# Fitting a nanobody to the strands of RemB

How does a binder grip a surface where greasy side chains sit beside polar backbone groups, a tyrosine and an acidic loop? That was the problem posed by our target, the extracellular matrix regulator RemB from Bacillaceae.

The target sequence: MLLIYIGEDLVIQGKDIVAILDKHVFLSSTDNQTSLSLSKGVDMENIKSVVVTPHTIYYSPFASQTLKKRLYTFMK

The starting nanobody: QVQLQESGGGLVQAGGSLRLSCAASGRTSSIAIMGWFRQAPGKEREFVAAVTLRRGSTYYADSVKGRFTISRDNAKNTVFLQMNSLKPEDTAVYYCAGGDARKGVFVDSAVAYWGKGTQVTVSS

Co-folded model of the target and the binder:
Amino acid sequence: MLLIYIGEDLVIQGKDIVAILDKHVFLSSTDNQTSLSLSKGVDMENIKSVVVTPHTIYYSPFASQTLKKRLYTFMK
Amino acid sequence: QVQLQESGGGLVQAGGSLRLSCAASGRTSSIAIMGWFRQAPGKEREFVAAVTLRRGSTYYADSVKGRFTISRDNAKNTVFLQMNSLKPEDTAVYYCAGGDARKGVFVDSAVAYWGKGTQVTVSS
């Protein structure tokens, strides 16, 4: 089992990750902008990426490239 | 800099229960996740369970789900593994593991701190 630390004291199983998106790619949609603005405890300036799982999305202060490197380094 | 001390291992009959404890001491502020790995003779060390220390999220290997429960006592920097419905295949040395957030992952090859291990033997 690979557990990945994504910041904000959150840890995710690598196998549950569907996608890792740059924050600006994610926010290119108005629906996604609304979802982020309604998220409690999320500092919008601190967020750099979005981690998508089958059940929910997570906001991360780590760059999408950083999270992808963690996933690929230890899954492959 | 960080010491992990396990306790609670031993011999138990199949269907029985054991509770493992792991106390962390030293510079524990770097530990973001604590958990357990196990190694049976001639096999690779495998993940068993983990708990994040601030949020308390828990994770289990499929082979132990429903039988094992990980918990924490943050006031004492201690985690516990309650092991119920034990099977002979649970026989292994159980290692406490501490994960540093700077490693970015919690997996055998990137565990920051290891305990000495405690033997669990399940007899049929």

Every structure and binding effect here came from prediction rather than from the laboratory. Numbering runs sequentially along each chain, without an antibody scheme.

At the outset, the binder's CDR3 lay along the target strand carrying Leu3 and Tyr5 and reached Phe74 on a target helix. CDR2 covered target Asp9 through Val11, and CDR1 touched Tyr5. Each mutant was built from, and compared with, the current lead, initially this nanobody.

## Tyr59Arg, Val105Ser and Phe106Trp

Binder Tyr59 touched target Leu3, Val11 and Gln13; Val105 touched target Leu2, Ile4 and Phe74; and Phe106 lay against Leu3. With arginine, serine and tryptophan in their places, predicted affinity was far lower. No reliable pose emerged. Lost hydrophobic contact may have contributed, but no single swap could be blamed.

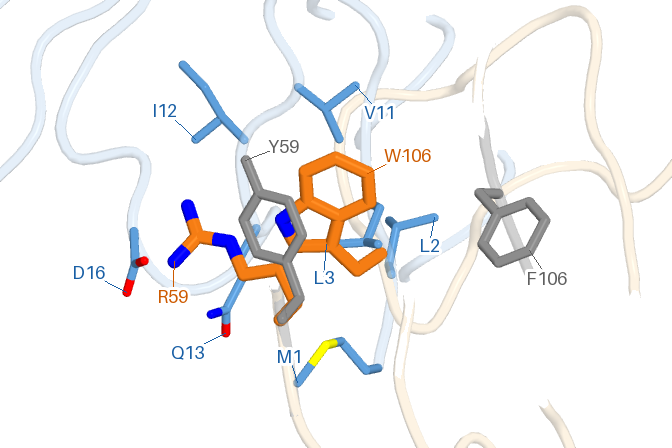
Phe106Trp and Tyr59Arg laid onto the earlier pose near target Leu3, Val11 and Gln13, with old side chains gray, new ones orange and target residues blue. These views use one predicted model apiece and draw its polar contacts as dashes; some don't hold up in repeat predictions, and the text doesn't count them.

## Ala101Leu, Val105Pro and Phe106Trp

Binder Ala101, which rested on target Tyr5, became leucine, while the strand-contacting Val105 and Phe106 became proline and tryptophan. Modeling suggested that the binder lost much of its affinity. Its placement became uncertain. Proline suits paired strands poorly, though either bulkier swap could also have interfered.

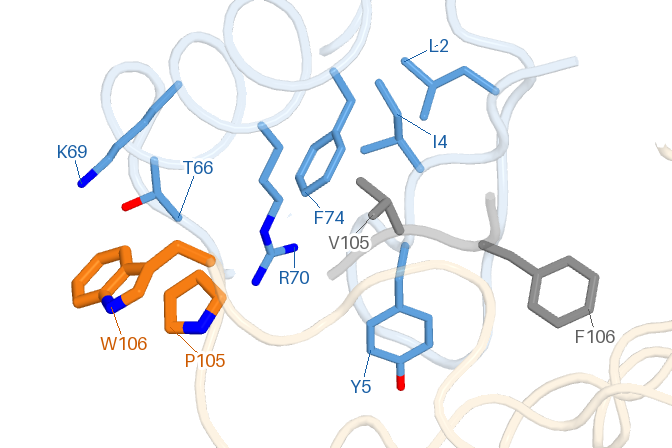
Val105Pro and Phe106Trp laid onto the earlier pose near target Leu2, Ile4 and Phe74.

## Arg54Lys

Binder Arg54 formed a salt bridge with target Asp9. Lysine, when placed there, seemed inconsequential for predicted binding. It made the same bridge, so either positive side chain apparently served. The current lead kept arginine.

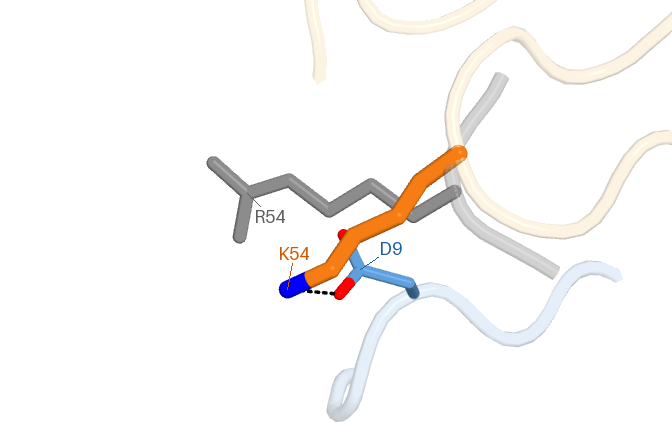
Arg54Lys beside target Asp9.

## Arg54Lys, Val105Leu and Val107Ile

Here the same lysine accompanied enlargements of binder Val105 and Val107, which both touched target Leu2 and Phe74. With these swaps, the modeled binder appeared to bind far less tightly, and it found no dependable pose. Since lysine alone had been neutral, I suspect that one or both larger side chains fitted poorly.

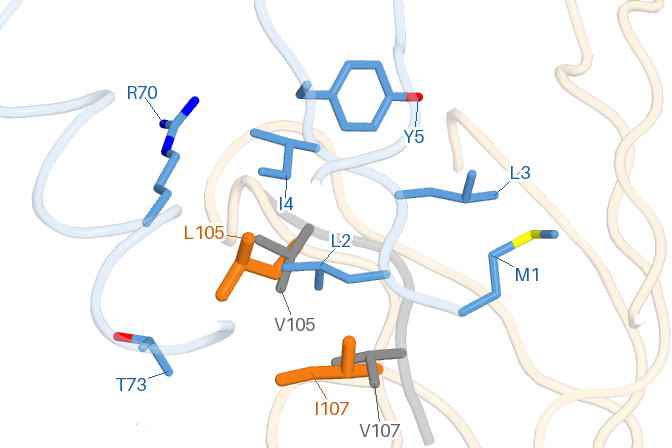
Val105Leu and Val107Ile near target Leu2, Ile4 and Arg70.

## Arg54His, Gly104Glu and Phe106Met

This mutant altered the binder's salt-bridging Arg54 along with Gly104 and Phe106, whose backbones hydrogen-bonded to those of target Tyr5 and Leu3. Bearing these swaps, the binder was predicted to bind far less strongly. Its contacts could not be trusted, leaving lost charge pairing and disturbed strand pairing as possible reasons.

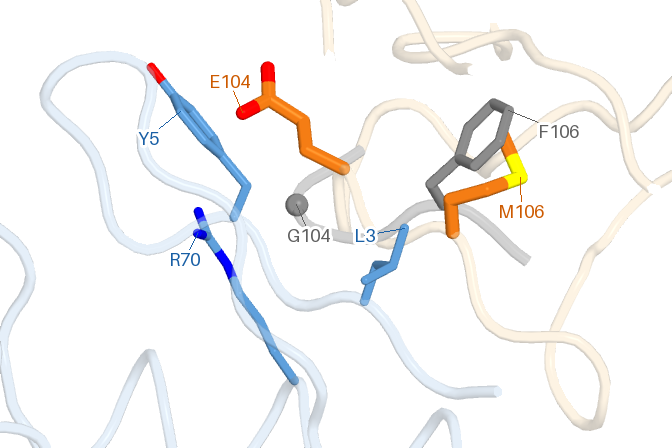
Gly104Glu and Phe106Met with target Leu3, Tyr5 and Arg70.

## Arg55Asn, Phe106Leu and Val107Phe

Binder Arg55 lay against target Asp9 and Leu10 and hydrogen-bonded to the Asp9 backbone. It became asparagine, while Phe106, on target Leu3, shrank and Val107, on target Leu2 and Phe74, grew. Computed affinity fell far below that of the current lead. Without a credible pose, the cause stayed unresolved.

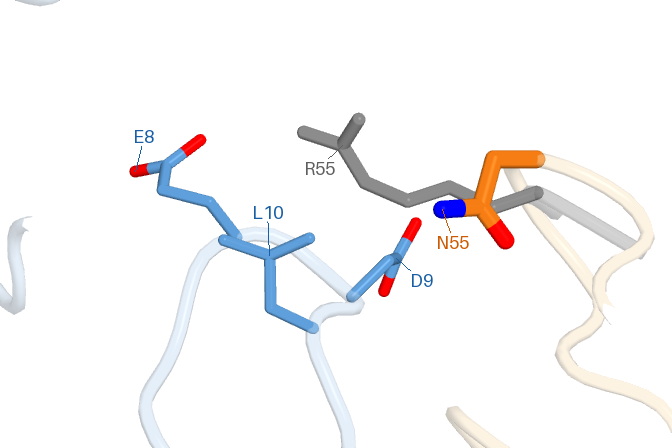
Arg55Asn beside target Glu8, Asp9 and Leu10.

## Gly104Leu

What about changing only binder Gly104, the backbone partner of target Tyr5? Modeling suggested that, with leucine, the binder lost affinity sharply. No clear binding geometry remained. The pairing probably needed glycine's small size or its backbone freedom.

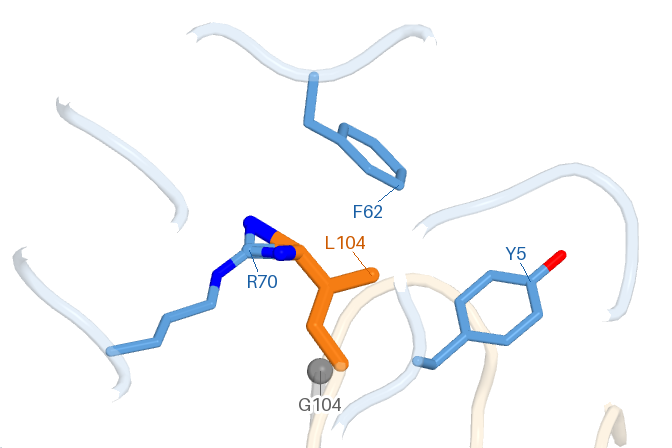
Gly104Leu with target Tyr5, Phe62 and Arg70.

## Gly104Trp

Next, the same glycine opposite target Tyr5 became tryptophan. This swap seemed highly unfavorable to predicted binding, and the pose was again uncertain. An aromatic ring evidently offered no remedy, consistent with a shortage of room.

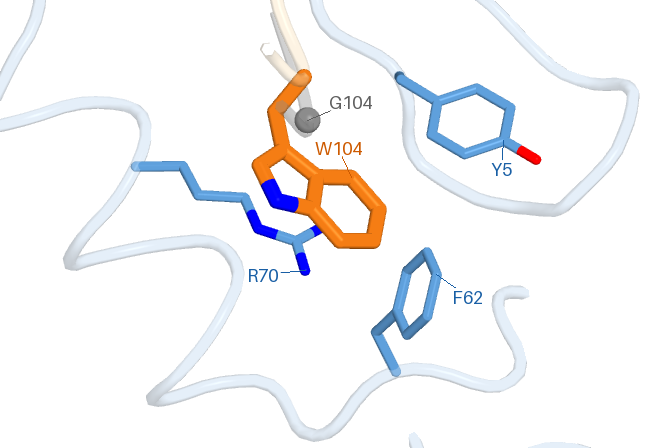
Gly104Trp with target Tyr5, Phe62 and Arg70.

## Ala32Asn

Over in CDR1, binder Ala32 touched target Tyr5. With asparagine there, the binder appeared to bind more tightly in the model. Asn32 kept the contact and added a hydrogen bond to Tyr5, so longer reach or polarity may have helped. This mutant became the current lead.

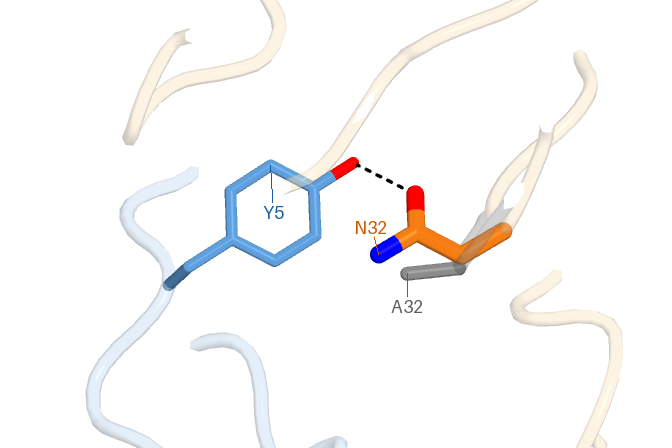
Ala32Asn beside target Tyr5.

## Leu53Arg, Lys103Leu and Ala112Gly

Binder Leu53, Lys103 and Ala112 had no lasting contact with RemB. Bearing arginine, leucine and glycine instead, the binder had about the same predicted strength. Arg53 grazed target Asp9 and Leu103 grazed target Arg70, while binder Ala101 left target Tyr5. These marginal changes probably added up to little, and none was kept.

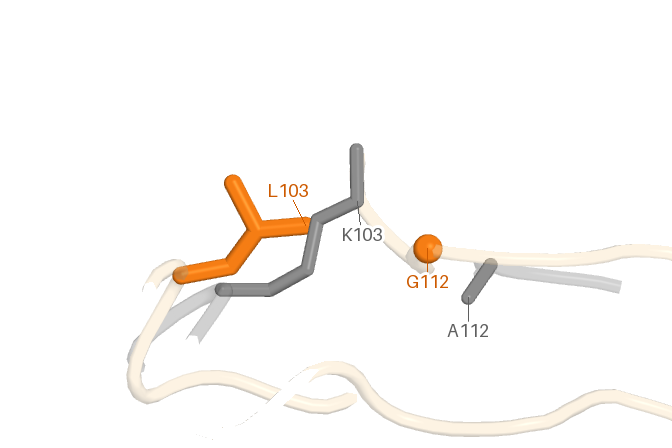
Lys103Leu and Ala112Gly, with no target residue close enough to draw.

## Asp100Asn

Binder Asp100 only brushed target Tyr5. With its charge removed by asparagine, predicted affinity was lower. Asn100 still brushed Tyr5, but binder Val105 lost a contact it had in the current lead, with target Arg70. Perhaps aspartate helped to position CDR3.

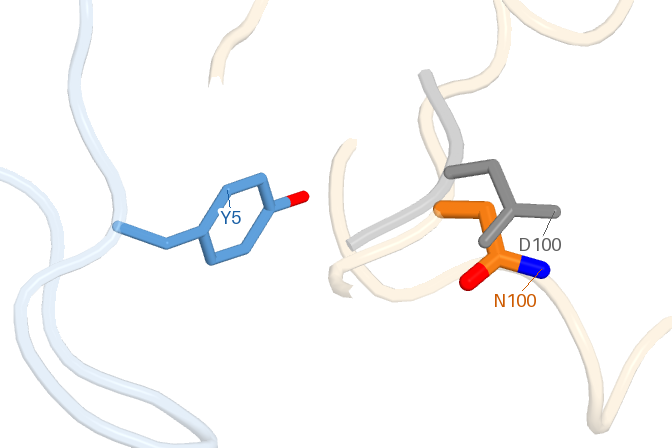
Asp100Asn near target Tyr5.

## Asn32Leu, Tyr59Trp and Phe106Tyr

Binder Asn32 hydrogen-bonded to target Tyr5, Tyr59 to the target's Val11 backbone, and Phe106 paired with target Leu3. Modeling suggested that, upon swapping in leucine, tryptophan and tyrosine, the binder gained affinity, making this the current lead.

Notice that Leu32 and Trp59 both gave up their predecessors' hydrogen bonds. Leu32 still touched Tyr5, Trp59 covered Leu3 and Val11 but left target Gln13, and Tyr106 behaved like phenylalanine. Better nonpolar packing plausibly compensated, though the swaps were not separated.

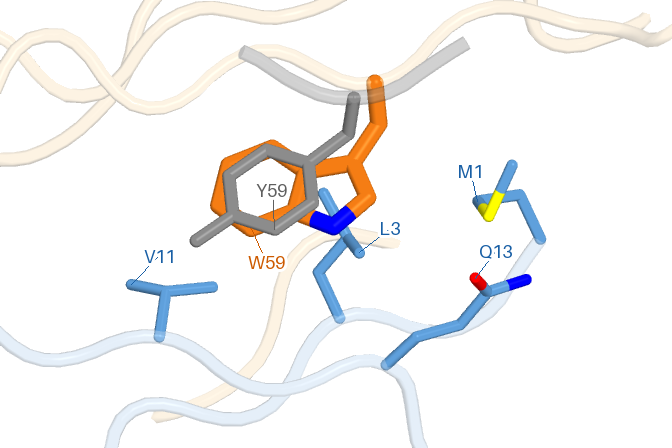
Tyr59Trp among target Met1, Leu3, Val11 and Gln13.

## Trp59Tyr, Lys103Leu and Tyr106Phe

Binder Trp59, on target Leu3 and Val11, and Tyr106, on Leu3, reverted, while the uninvolved Lys103 became leucine. The combination seemed unfavorable to predicted binding. Tyr59 regained its hydrogen bond, Phe106 held the strand and Leu103 skimmed target Arg70, but binder Ala101 lost target Tyr5. The restored bond apparently could not offset the other changes.

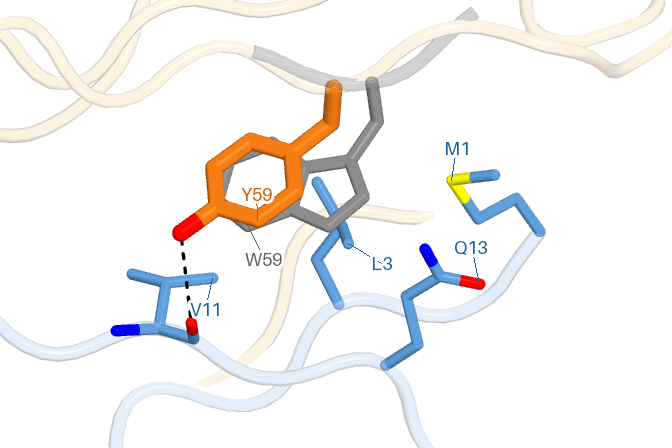
Trp59Tyr among target Met1, Leu3, Val11 and Gln13.

## Leu32Met, Lys103Leu and Tyr106Phe

The same swaps at 103 and 106 now came with methionine in place of binder Leu32, which touched target Tyr5. With these, the modeled binder appeared to bind more tightly, and it became the current lead.

Met32 stayed on Tyr5, Phe106 stayed on target Leu3, and Leu103 just reached target Arg70, so the contacts hardly explained the gain. Comparison with the previous mutant pointed to keeping Trp59, introducing Met32, or both.

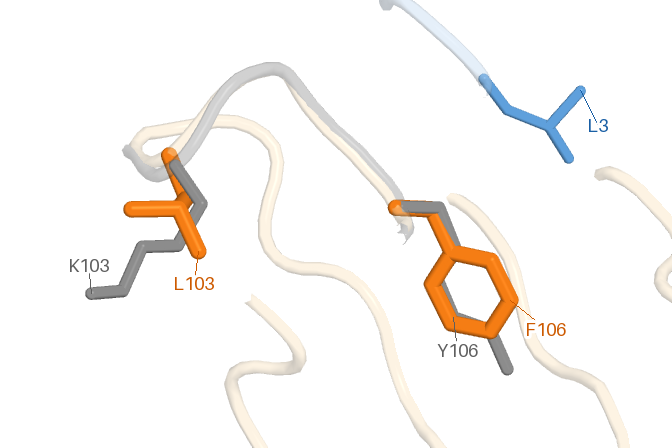
Tyr106Phe and Lys103Leu with target Leu3.

## Ala101His, Gly104Trp and Phe106Glu

Binder Ala101 and Gly104 met target Tyr5, and Phe106 met target Leu3. Bearing histidine, tryptophan and glutamate there, the binder was predicted to bind much less strongly. It could not be placed reliably. Gly104Trp might have sufficed, given its earlier effect alone, and a charge beside Leu3 was unlikely to help.

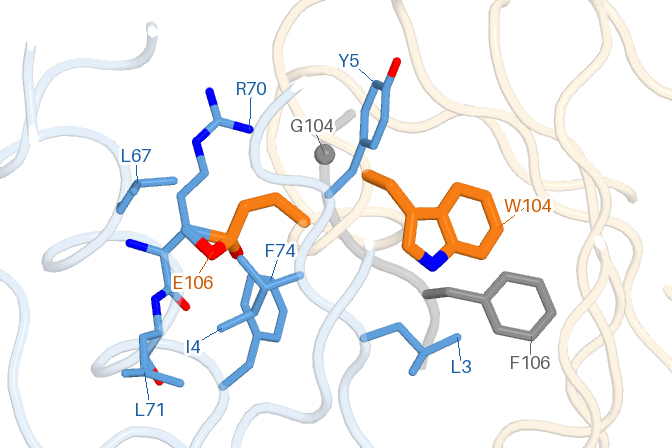
Gly104Trp and Phe106Glu near target Leu3, Tyr5, Arg70 and Phe74.

## Trp59Tyr, Ala101Pro and Leu103Arg

Binder Trp59 covered target Leu3 and Val11, Ala101 touched target Tyr5, and Leu103 grazed target Arg70. With tyrosine, proline and arginine, computed affinity was far lower.

Tyr59 touched target Leu3 and Gln13 and hydrogen-bonded to the Val11 backbone. Pro101 stayed on Tyr5, but binder Met32 lost that ring, and Arg103 made no steady contact. Binder Phe47 and Val105 gained target Leu3 and Ile4, respectively. Proline may have shifted the loops around Tyr5, although losing tryptophan could also have mattered.

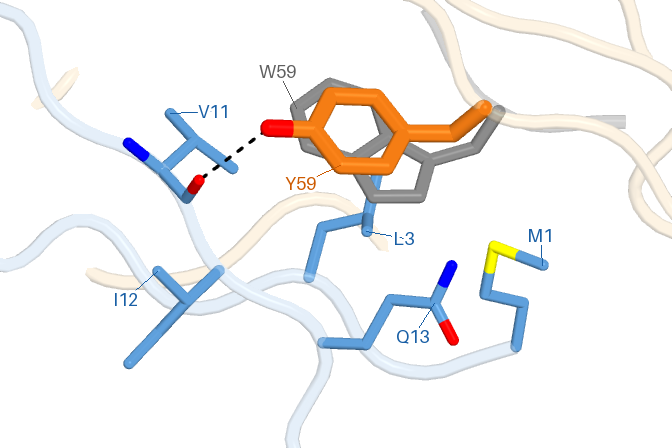
Trp59Tyr near target Leu3, Val11 and Gln13.

## What RemB wants from a binder

The best design carried Ala32Met, Tyr59Trp and Lys103Leu relative to the start. It was predicted to bind far better, with moderate confidence in its interface.

Its sequence: QVQLQESGGGLVQAGGSLRLSCAASGRTSSIMIMGWFRQAPGKEREFVAAVTLRRGSTWYADSVKGRFTISRDNAKNTVFLQMNSLKPEDTAVYYCAGGDARLGVFVDSAVAYWGKGTQVTVSS

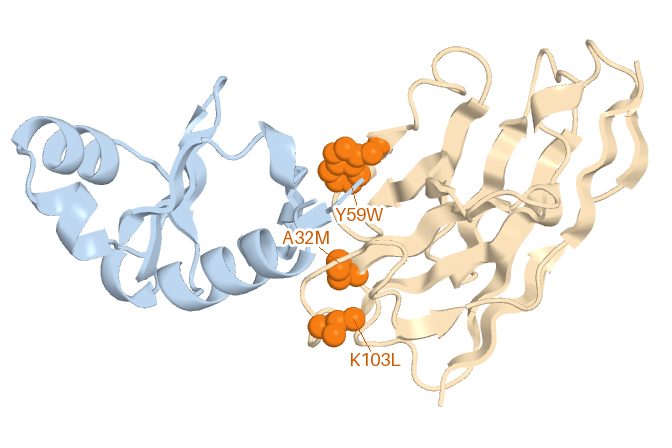
The final complex, with the target pale blue, the binder pale orange and side chains that differ from the start as orange spheres.

The predictions favored a CDR3 that paired with the target strand, using Gly104 opposite Tyr5 and phenylalanine or tyrosine at 106 opposite Leu3. Compact valines at binder positions 105 and 107 covered target Leu2 and Phe74, Ala101 stayed small, and aspartate beat asparagine at 100.

Around that core, they favored designs with methionine at 32 against target Tyr5 and tryptophan at 59 over target Leu3 and Val11. Arginine or lysine at 54 suited target Asp9, while binder Arg55 held the acidic loop's backbone. Binder Leu103 was never shown to help by itself.

Above all, the predictions argued against bulk at 104. Less directly, because those swaps came in groups, they also discouraged enlarging the valines or putting proline or charge into the contacting positions of CDR3.